# Tuning a nanobody against the head-to-tail stopper

The target is the head-to-tail stopper protein: MARKGYNIRLVCAESGCNYTTYTTADTRREETDIRRRYAEKPYRCVRHTHPEEVLSGTNRERSTVLVAGKSEKYPHLDHLYWGKGPGFVSGPGFKAYAEDFPEGTKLIISARIELPEAGGSDVG

The starting binder is a 116-residue nanobody: QLQLVESGGGLVQAGGSMRLSCAASGSISNDIMGWHRQAPGKQRELVAAIFLVGTHYDDSVKGRFTISRDNTKNTVYLQMNSLKVEDTAVYYCAREGGFWDDDDYWGQGTQVTVSS

Folding the sequences together gives this model.
Amino acid sequence: MARKGYNIRLVCAESGCNYTTYTTADTRREETDIRRRYAEKPYRCVRHTHPEEVLSGTNRERSTVLVAGKSEKYPHLDHLYWGKGPGFVSGPGFKAYAEDFPEGTKLIISARIELPEAGGSDVG
Amino acid sequence: QLQLVESGGGLVQAGGSMRLSCAASGSISNDIMGWHRQAPGKQRELVAAIFLVGTHYDDSVKGRFTISRDNTKNTVYLQMNSLKVEDTAVYYCAREGGFWDDDDYWGQGTQVTVSS
């Protein structure tokens, strides 16, 4: 049997939402396990689980601050990490290793949506 | 919300091998991912962690277990070889704080039972 991988379609369970994503399984048993778990706790997209974190026409800007510090969860590792997250962050147009900065350094990440002009103007 | 689903657990004889998988519902490529385990009456303990670059293993599993990640499938694996009865536990996949937030996410766990 040469079958490799199964795509499992996930549709947001929130009424009226059509958001779809996929997860994968390498074997039939893994596929069965994954499908069973989603039957027990249906998938919901981030619009419905964390709406405050989703940029939109009415929520156009967010900022977050990550602080270089030692890991509370992995204290045996002698590296600095951004918050509880990774020691390295790669975004559009930048990369930052926490260990390249003094402990306590703040990485401030902001995103802002600027909608196109609607074609109208007060100047008339 | 990010959801993690473990699979691959079950009953295995000592000396045997087993692979656990952790399928995520979204990207985990920038995240610290880990496998933890909890035996009855014991505290949950870290087994292995995978970072953007590098891995870490508990001393009790070094050389026997391998953590890996396939970012195109948003999946983390734990290959367990030379299993011992002491490895019997519920194994949990965890995201240990992500790129955009510090929240931990845990799977529901998969039982691994190693018989002699």

Residues are numbered sequentially along each chain, not by an antibody scheme. All structures and binding effects here are computed, and none has been tested experimentally.

The site has two parts. The nanobody's framework lies along a target helix carrying Glu30, Ile34, Arg37 and Tyr38, and forms salt bridges with target Asp26 and Glu30. Its three binding loops, CDR1 to CDR3, meet a largely hydrophobic surface that includes target Tyr74, Leu77, Tyr81, Pro86, Phe88, Val89 and Ile109, with the target's Lys73 and Lys84 supplying positive charge.

Each round mutates the best design so far, called the template, and is judged against it.

## Round 1: Gly97Arg, Gly98Ala and Tyr105Arg

If Gly97Arg, Gly98Ala and Tyr105Arg were made, binding would probably be compromised. The two CDR3 glycines graze the target around Gly85, while binder Tyr105 brushes target His50. The variant cannot be placed reliably, so its contacts are unknown. Glycine may provide space or backbone flexibility that the loop needs, but the three effects cannot be separated.

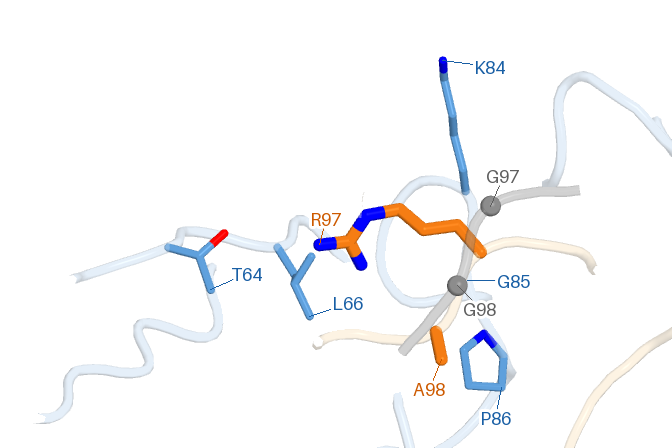
Gly97Arg and Gly98Ala near target Lys84, Gly85 and Pro86, with old side chains gray, new ones orange and target residues blue. Throughout, dashed lines are the polar contacts of just the one model drawn; a bond that most other predictions lack is treated as absent in the text.

## Round 2: His56Ala, Gly98Ser and Asp104Glu

For the variant with His56Ala, Gly98Ser and Asp104Glu, the predicted strength of binding shrinks. In the template, His56 in CDR2 rests against target His76 and hydrogen-bonds to it, and Asp104 in CDR3 pairs with target Lys73. Alanine's side chain cannot make that hydrogen bond, and glutamate holds its charge farther out. Without a dependable model of the variant, these remain possible causes only.

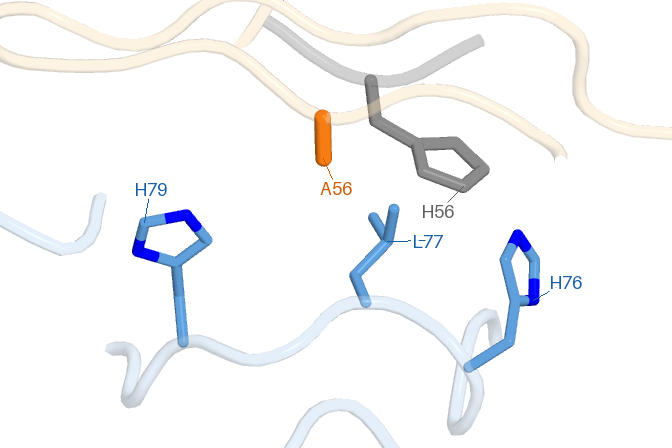
His56Ala beside target His76, Leu77 and His79.

## Round 3: Asn30Ser and Val53Trp

With Asn30Ser and Val53Trp, predicted affinity is essentially unaltered. Position 30 in CDR1 only skims target Pro86 either way. Binder Val53 has no consistent partner, whereas tryptophan reaches target Leu77, His79 and Tyr81. Elsewhere, binder Gln3 gains a hydrogen bond and Glu96 loses its packing against target Tyr74. The added aromatic surface brings no clear net benefit, and the template stays.

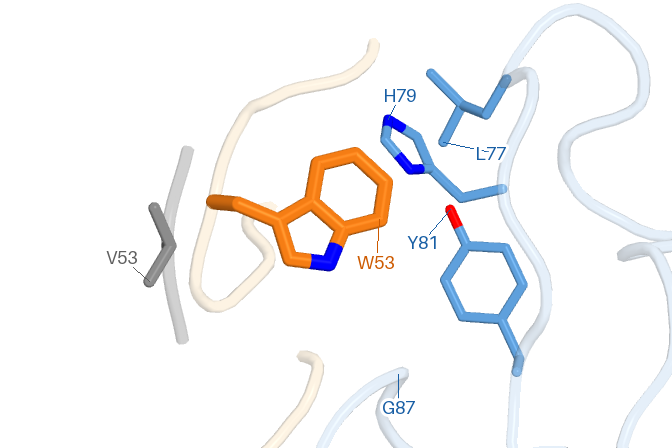
Val53Trp with target Leu77, His79 and Tyr81.

## Round 4: Gly98Gln and Asp104Gln

Should the binder carry Gly98Gln and Asp104Gln, its affinity is expected to fall. Neutral glutamine cannot replace the salt bridge from Asp104 to target Lys73, and a side chain at 98 might crowd the loop near target Gly85. Both explanations are inferences, since the variant's placement is uncertain.

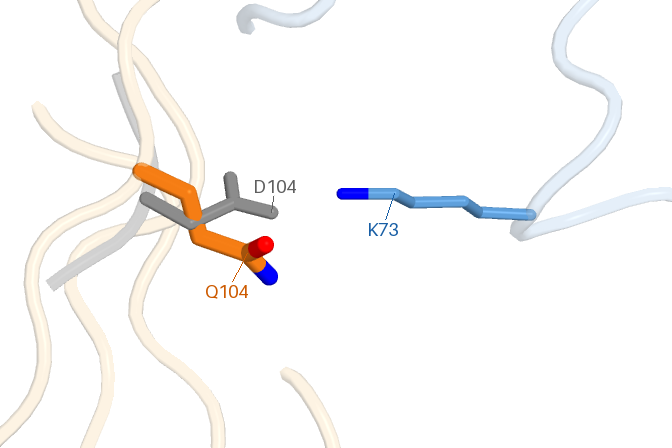
Asp104Gln and target Lys73.

## Round 5: Tyr105Ile

All told, the Tyr105Ile variant is predicted to bind more strongly, and it becomes the template. The tyrosine, at the end of CDR3, makes only glancing contact with target His50, and isoleucine has no lasting contact at all. The contacts do not explain the gain, although a branched side chain might influence how the loop sits.

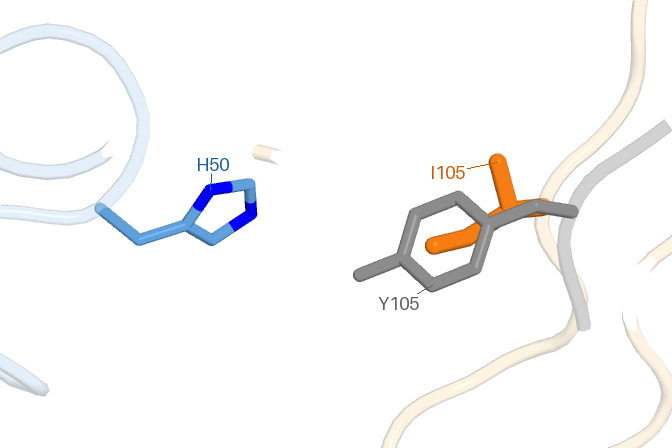
Tyr105Ile and target His50.

## Round 6: Ile32Asn, Leu52Val and Phe99Asn

The computed result for Ile32Asn, Leu52Val and Phe99Asn is weaker binding. Asparagine at 32 in CDR1 keeps target Pro86 but loses Tyr81, while valine at 52 still meets target Phe88. Binder Phe99 lies against target Val89 and Ile109, whereas its replacement only brushes the surface. Putting polar groups on hydrophobic patches is a plausible cause.

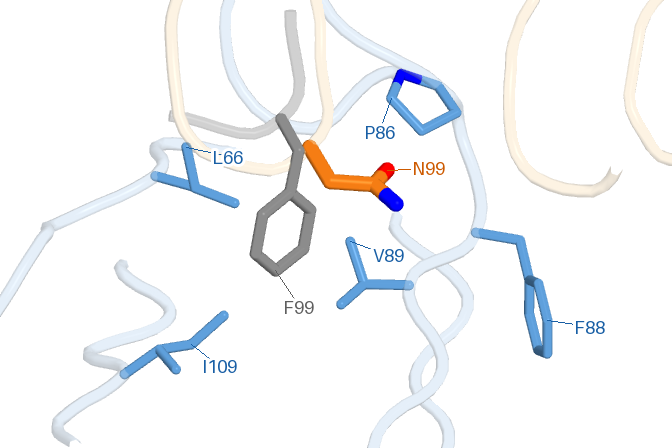
Phe99Asn among target Leu66, Val89 and Ile109.

## Round 7: Glu96Arg, Trp100Val and Asp102Glu

If Glu96Arg, Trp100Val and Asp102Glu were made, modelled binding would be severely compromised. In the template's CDR3, Glu96 forms a salt bridge with target Lys73, Trp100 spreads over target Arg62, Ser63, Thr64 and Ile109, and Asp102 sits near the like-charged target Glu53. No trustworthy pose emerges for the variant. The charge reversal and the missing ring are the likeliest culprits.

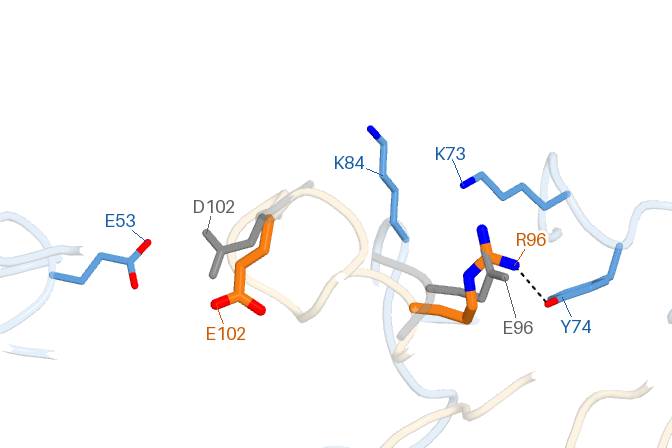
Glu96Arg and Asp102Glu with target Glu53, Lys73, Tyr74 and Lys84.

## Round 8: Phe51Ile and Gly97Tyr

For the Phe51Ile and Gly97Tyr variant, computed binding strength drops. Phe51 in CDR2 nestles among target Tyr74, Leu77 and Tyr81, of which isoleucine keeps only Leu77. The new Tyr97 leans on target Lys84 and Gly85, but binder Ile32 loses target Pro86. The fresh contacts apparently do not repay the lost packing.

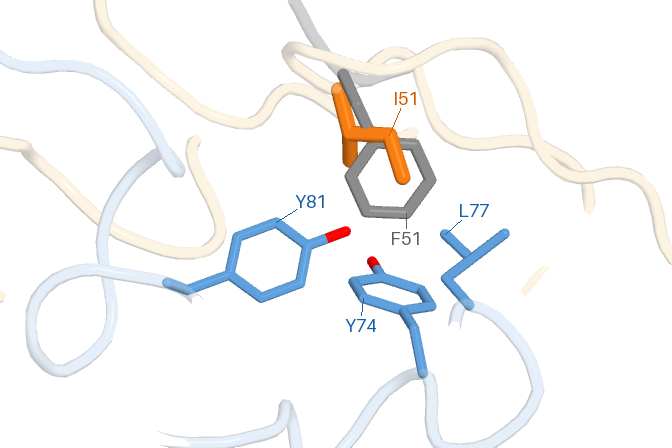
Phe51Ile among target Tyr74, Leu77 and Tyr81.

## Round 9: His56Arg, Gly97Tyr and Asp102Ile

With His56Arg, Gly97Tyr and Asp102Ile, predicted affinity is badly compromised. The mutations remove a ring that lies against target Tyr74 and His76, add bulk beside target Lys84 and Gly85, and put a hydrophobic group where an acid neighbours target Glu53. The modelled complex is too uncertain to show which matters most.

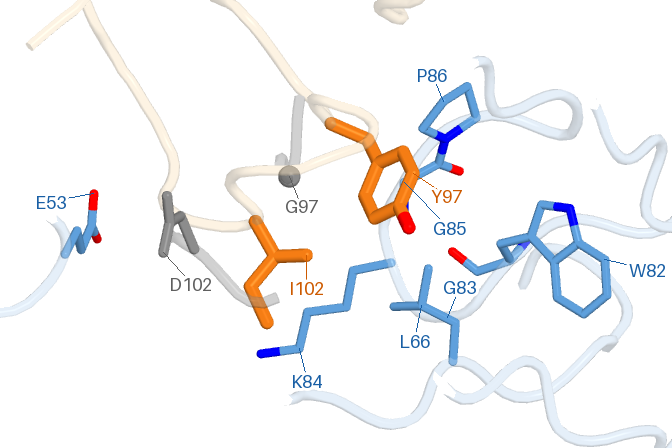
Gly97Tyr and Asp102Ile, laid onto the template's pose, near target Glu53, Trp82, Lys84 and Gly85.

## Round 10: His56Tyr, Trp100Phe and Ile105Tyr

Should the binder carry His56Tyr, Trp100Phe and Ile105Tyr, its affinity is predicted to fall sharply. Position 56, next to target Tyr74 and His76 in the template, stays aromatic. The ring at 100, which covers target Arg62 to Thr64, gets smaller, and Ile105Tyr undoes round 5. Those two changes are reasonable suspects, though there is no reliable pose to check.

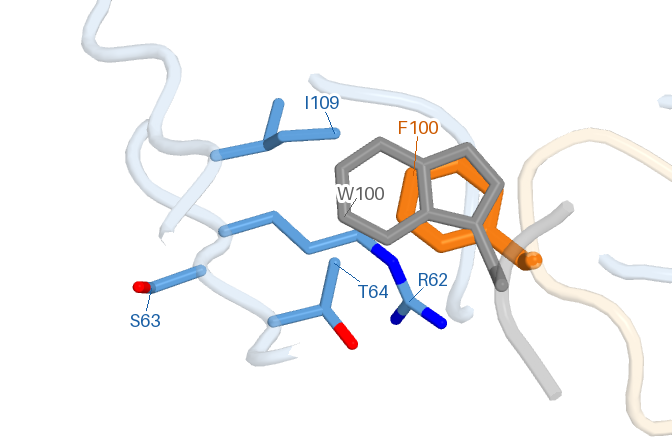
Trp100Phe with target Arg62, Ser63, Thr64 and Ile109.

## Round 11: Asp102His

All told, the Asp102His variant is expected to bind more weakly. Removing a negative charge near target Glu53 looks helpful on paper, yet histidine finds no stable partner, and binder Trp100 loses contact with target Ser63. An acid here may help position CDR3 despite the nearby like charge.

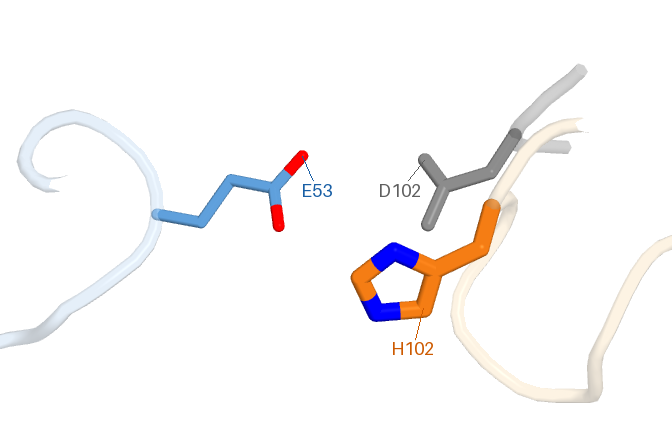
Asp102His and target Glu53.

## Round 12: Phe99Gly and Trp100Phe

The computation for Phe99Gly and Trp100Phe gives weaker binding. Glycine at 99 gives up target Val89 and Ile109 and merely grazes Leu66. Phenylalanine at 100 retains target Thr64 and Ile109 but no longer covers Arg62 and Ser63. A new hydrogen bond from the backbone of binder Ser25 to target Thr21 seems too little to offset the lost aromatic surface.

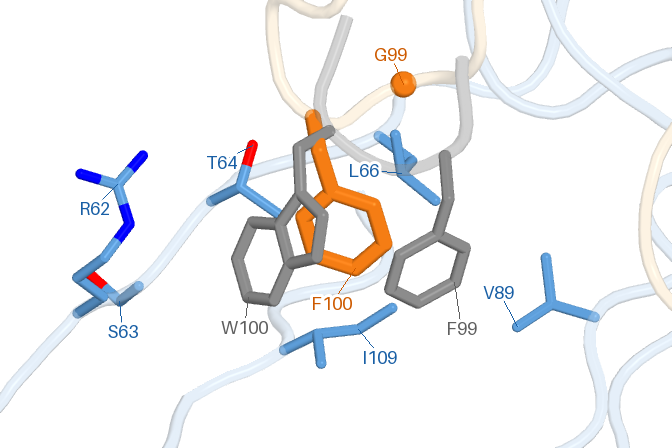
Trp100Phe and Phe99Gly with target Arg62, Thr64, Leu66, Val89 and Ile109.

## Round 13: Asp31Ser and Leu52Pro

If Asp31Ser and Leu52Pro were made, binding would be expected to improve, so both join Tyr105Ile in the template. Neither residue at 31 holds a steady contact. Proline at 52 rests on target Pro86, where leucine meets Phe88. Binder Asn30 gains a hydrogen bond to the backbone of target Ser90, while binder Ile32 loses target Tyr81 and binder Lys73 loses a hydrogen bond. Proline may stiffen CDR2 usefully, but neither mutation is tested alone.

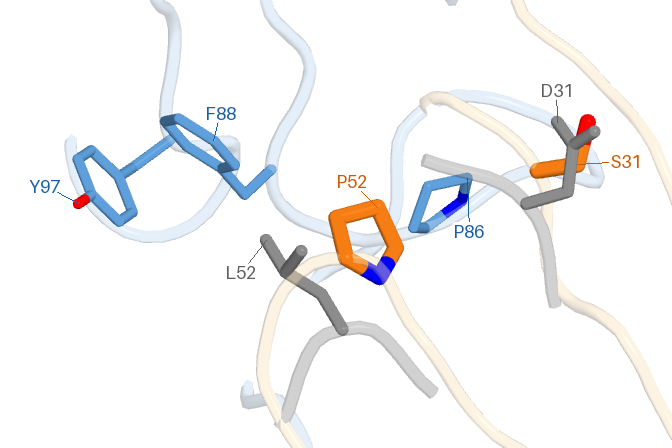
Leu52Pro and Asp31Ser with target Pro86, Phe88 and Tyr97.

## Round 14: Asn30Pro, His56Leu and Phe99Ala

For the variant with Asn30Pro, His56Leu and Phe99Ala, predicted binding strength shrinks greatly. Proline at 30 trades the hydrogen bond to target Ser90 for contact with Phe88. Leucine at 56 touches target Tyr74, His76 and Leu77 but loses the hydrogen bond to His76. Alanine at 99 meets target Leu66 in place of Val89, Phe94 and Ile109. Some contacts appear elsewhere, but the result fits rounds 6 and 12 in suggesting that the ring at 99 matters.

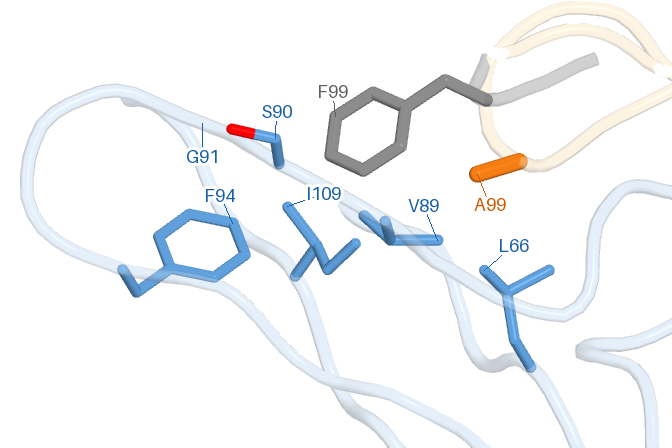
Phe99Ala among target Leu66, Val89, Phe94 and Ile109.

## Round 15: Phe51Ile and Gly97Glu

With Phe51Ile and Gly97Glu, modelled affinity is heavily compromised. Isoleucine keeps target Leu77 and Tyr81 but loses Tyr74. Glutamate lies against target Lys84 without forming a salt bridge, and binder Ile32 loses target Pro86, as in round 8. The smaller residue at 51, the larger one at 97, or both may disturb how the loops sit.

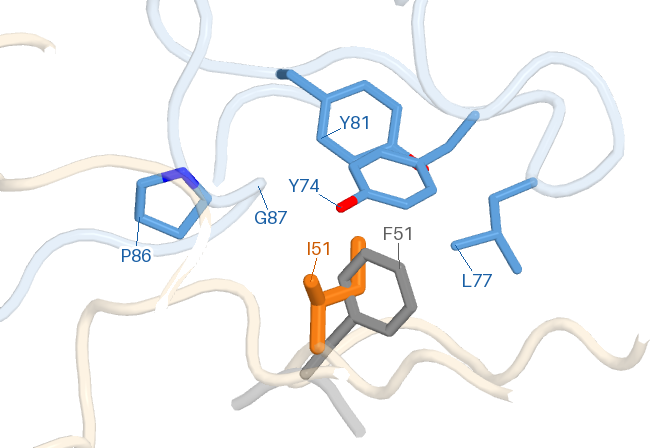
Phe51Ile with target Tyr74, Leu77, Tyr81 and Pro86.

## Round 16: Ser31Tyr, His56Tyr and Asp102Glu

Should the binder carry Ser31Tyr, His56Tyr and Asp102Glu, its affinity is predicted to rise, and all three enter the template. Tyr31 grazes target Pro86, Tyr56 keeps the packing against target Tyr74 and His76 without the hydrogen bond, and Glu102 only skims target Glu53 and Lys84, where aspartate leans on Lys84.

The gain may be indirect. Binder Pro52 adds target Phe88, while Phe99 exchanges target Ile109 for Trp82 and hydrogen-bonds through its backbone to Thr64. Two of these mutations also appear in rounds 7 and 10, so a poor combination need not condemn every member.

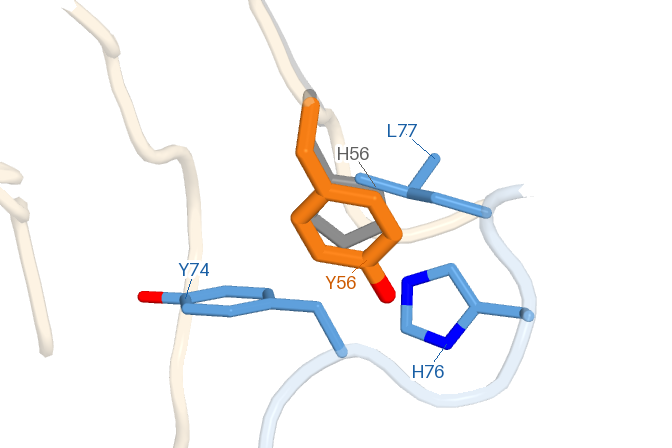
His56Tyr beside target Tyr74, His76 and Leu77.

## Round 17: Asn30Asp, Gly98Asp and Trp100Phe

The computed result for Asn30Asp, Gly98Asp and Trp100Phe is far weaker binding. Aspartate at 30 loses the hydrogen bond to target Ser90, and aspartate at 98 finds no partner, whereas glycine brushes target Lys84 and Gly85. Phenylalanine at 100 misses target Ile109. Binder Phe99 also loses target Trp82, and Arg19 its salbridge partner Glu30 on the target helix, suggesting a disturbance that spreads beyond the loops.

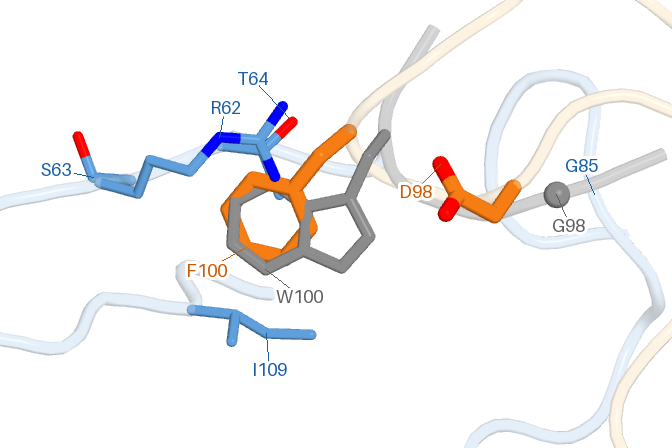
Trp100Phe and Gly98Asp with target Arg62, Thr64, Gly85 and Ile109.

## What this target wants

The best design comes from round 16 and is predicted to bind far better than the start. It carries Asp31Tyr, Leu52Pro, His56Tyr, Asp102Glu and Tyr105Ile.

Its sequence is: QLQLVESGGGLVQAGGSMRLSCAASGSISNYIMGWHRQAPGKQRELVAAIFPVGTYYDDSVKGRFTISRDNTKNTVYLQMNSLKVEDTAVYYCAREGGFWDEDDIWGQGTQVTVSS

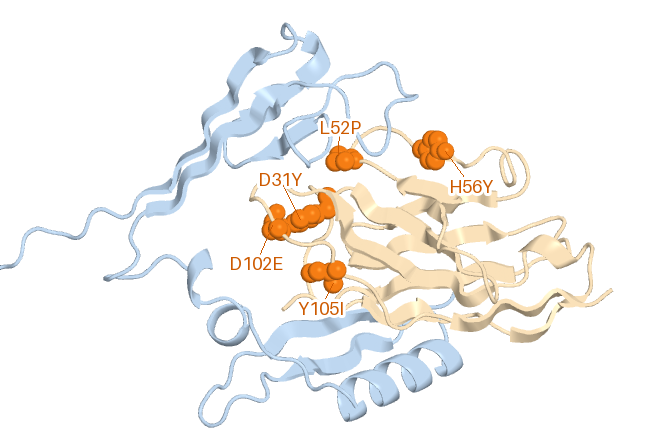
The whole final complex, with the target pale blue, the binder pale orange and side chains that differ from the start as orange spheres.

The predictions favor large aromatic side chains on the hydrophobic surface: Phe51 against target Tyr74, Leu77 and Tyr81, Phe99 against target Leu66, Trp82 and Val89, and Trp100 across target Arg62 to Thor64 and Ile109. Binder Ile32 adds packing, Asn30 bonds to the target backbone, and acidic Glu96 and Asp104 pair with target Lys73. The framework supplies the other part of the interface, including binder Val5 on the helix and binder Arg19 and Lys73 at target Asp26, though no round mutates these.

Isoleucine is favored over tyrosine at 105, the only gain traced to a single mutation. Tyr31, Pro52 and Tyr56 are supported in combination, and position 102 appears to prefer an acid.

The predictions argue against shrinking the rings at 51, 99 and 100, altering the acids that face target Lys73, or adding side chains at Gly97 and Gly98. Every variant that does so fares worse, although each carries more than one mutation, so these are consistent patterns rather than isolated effects.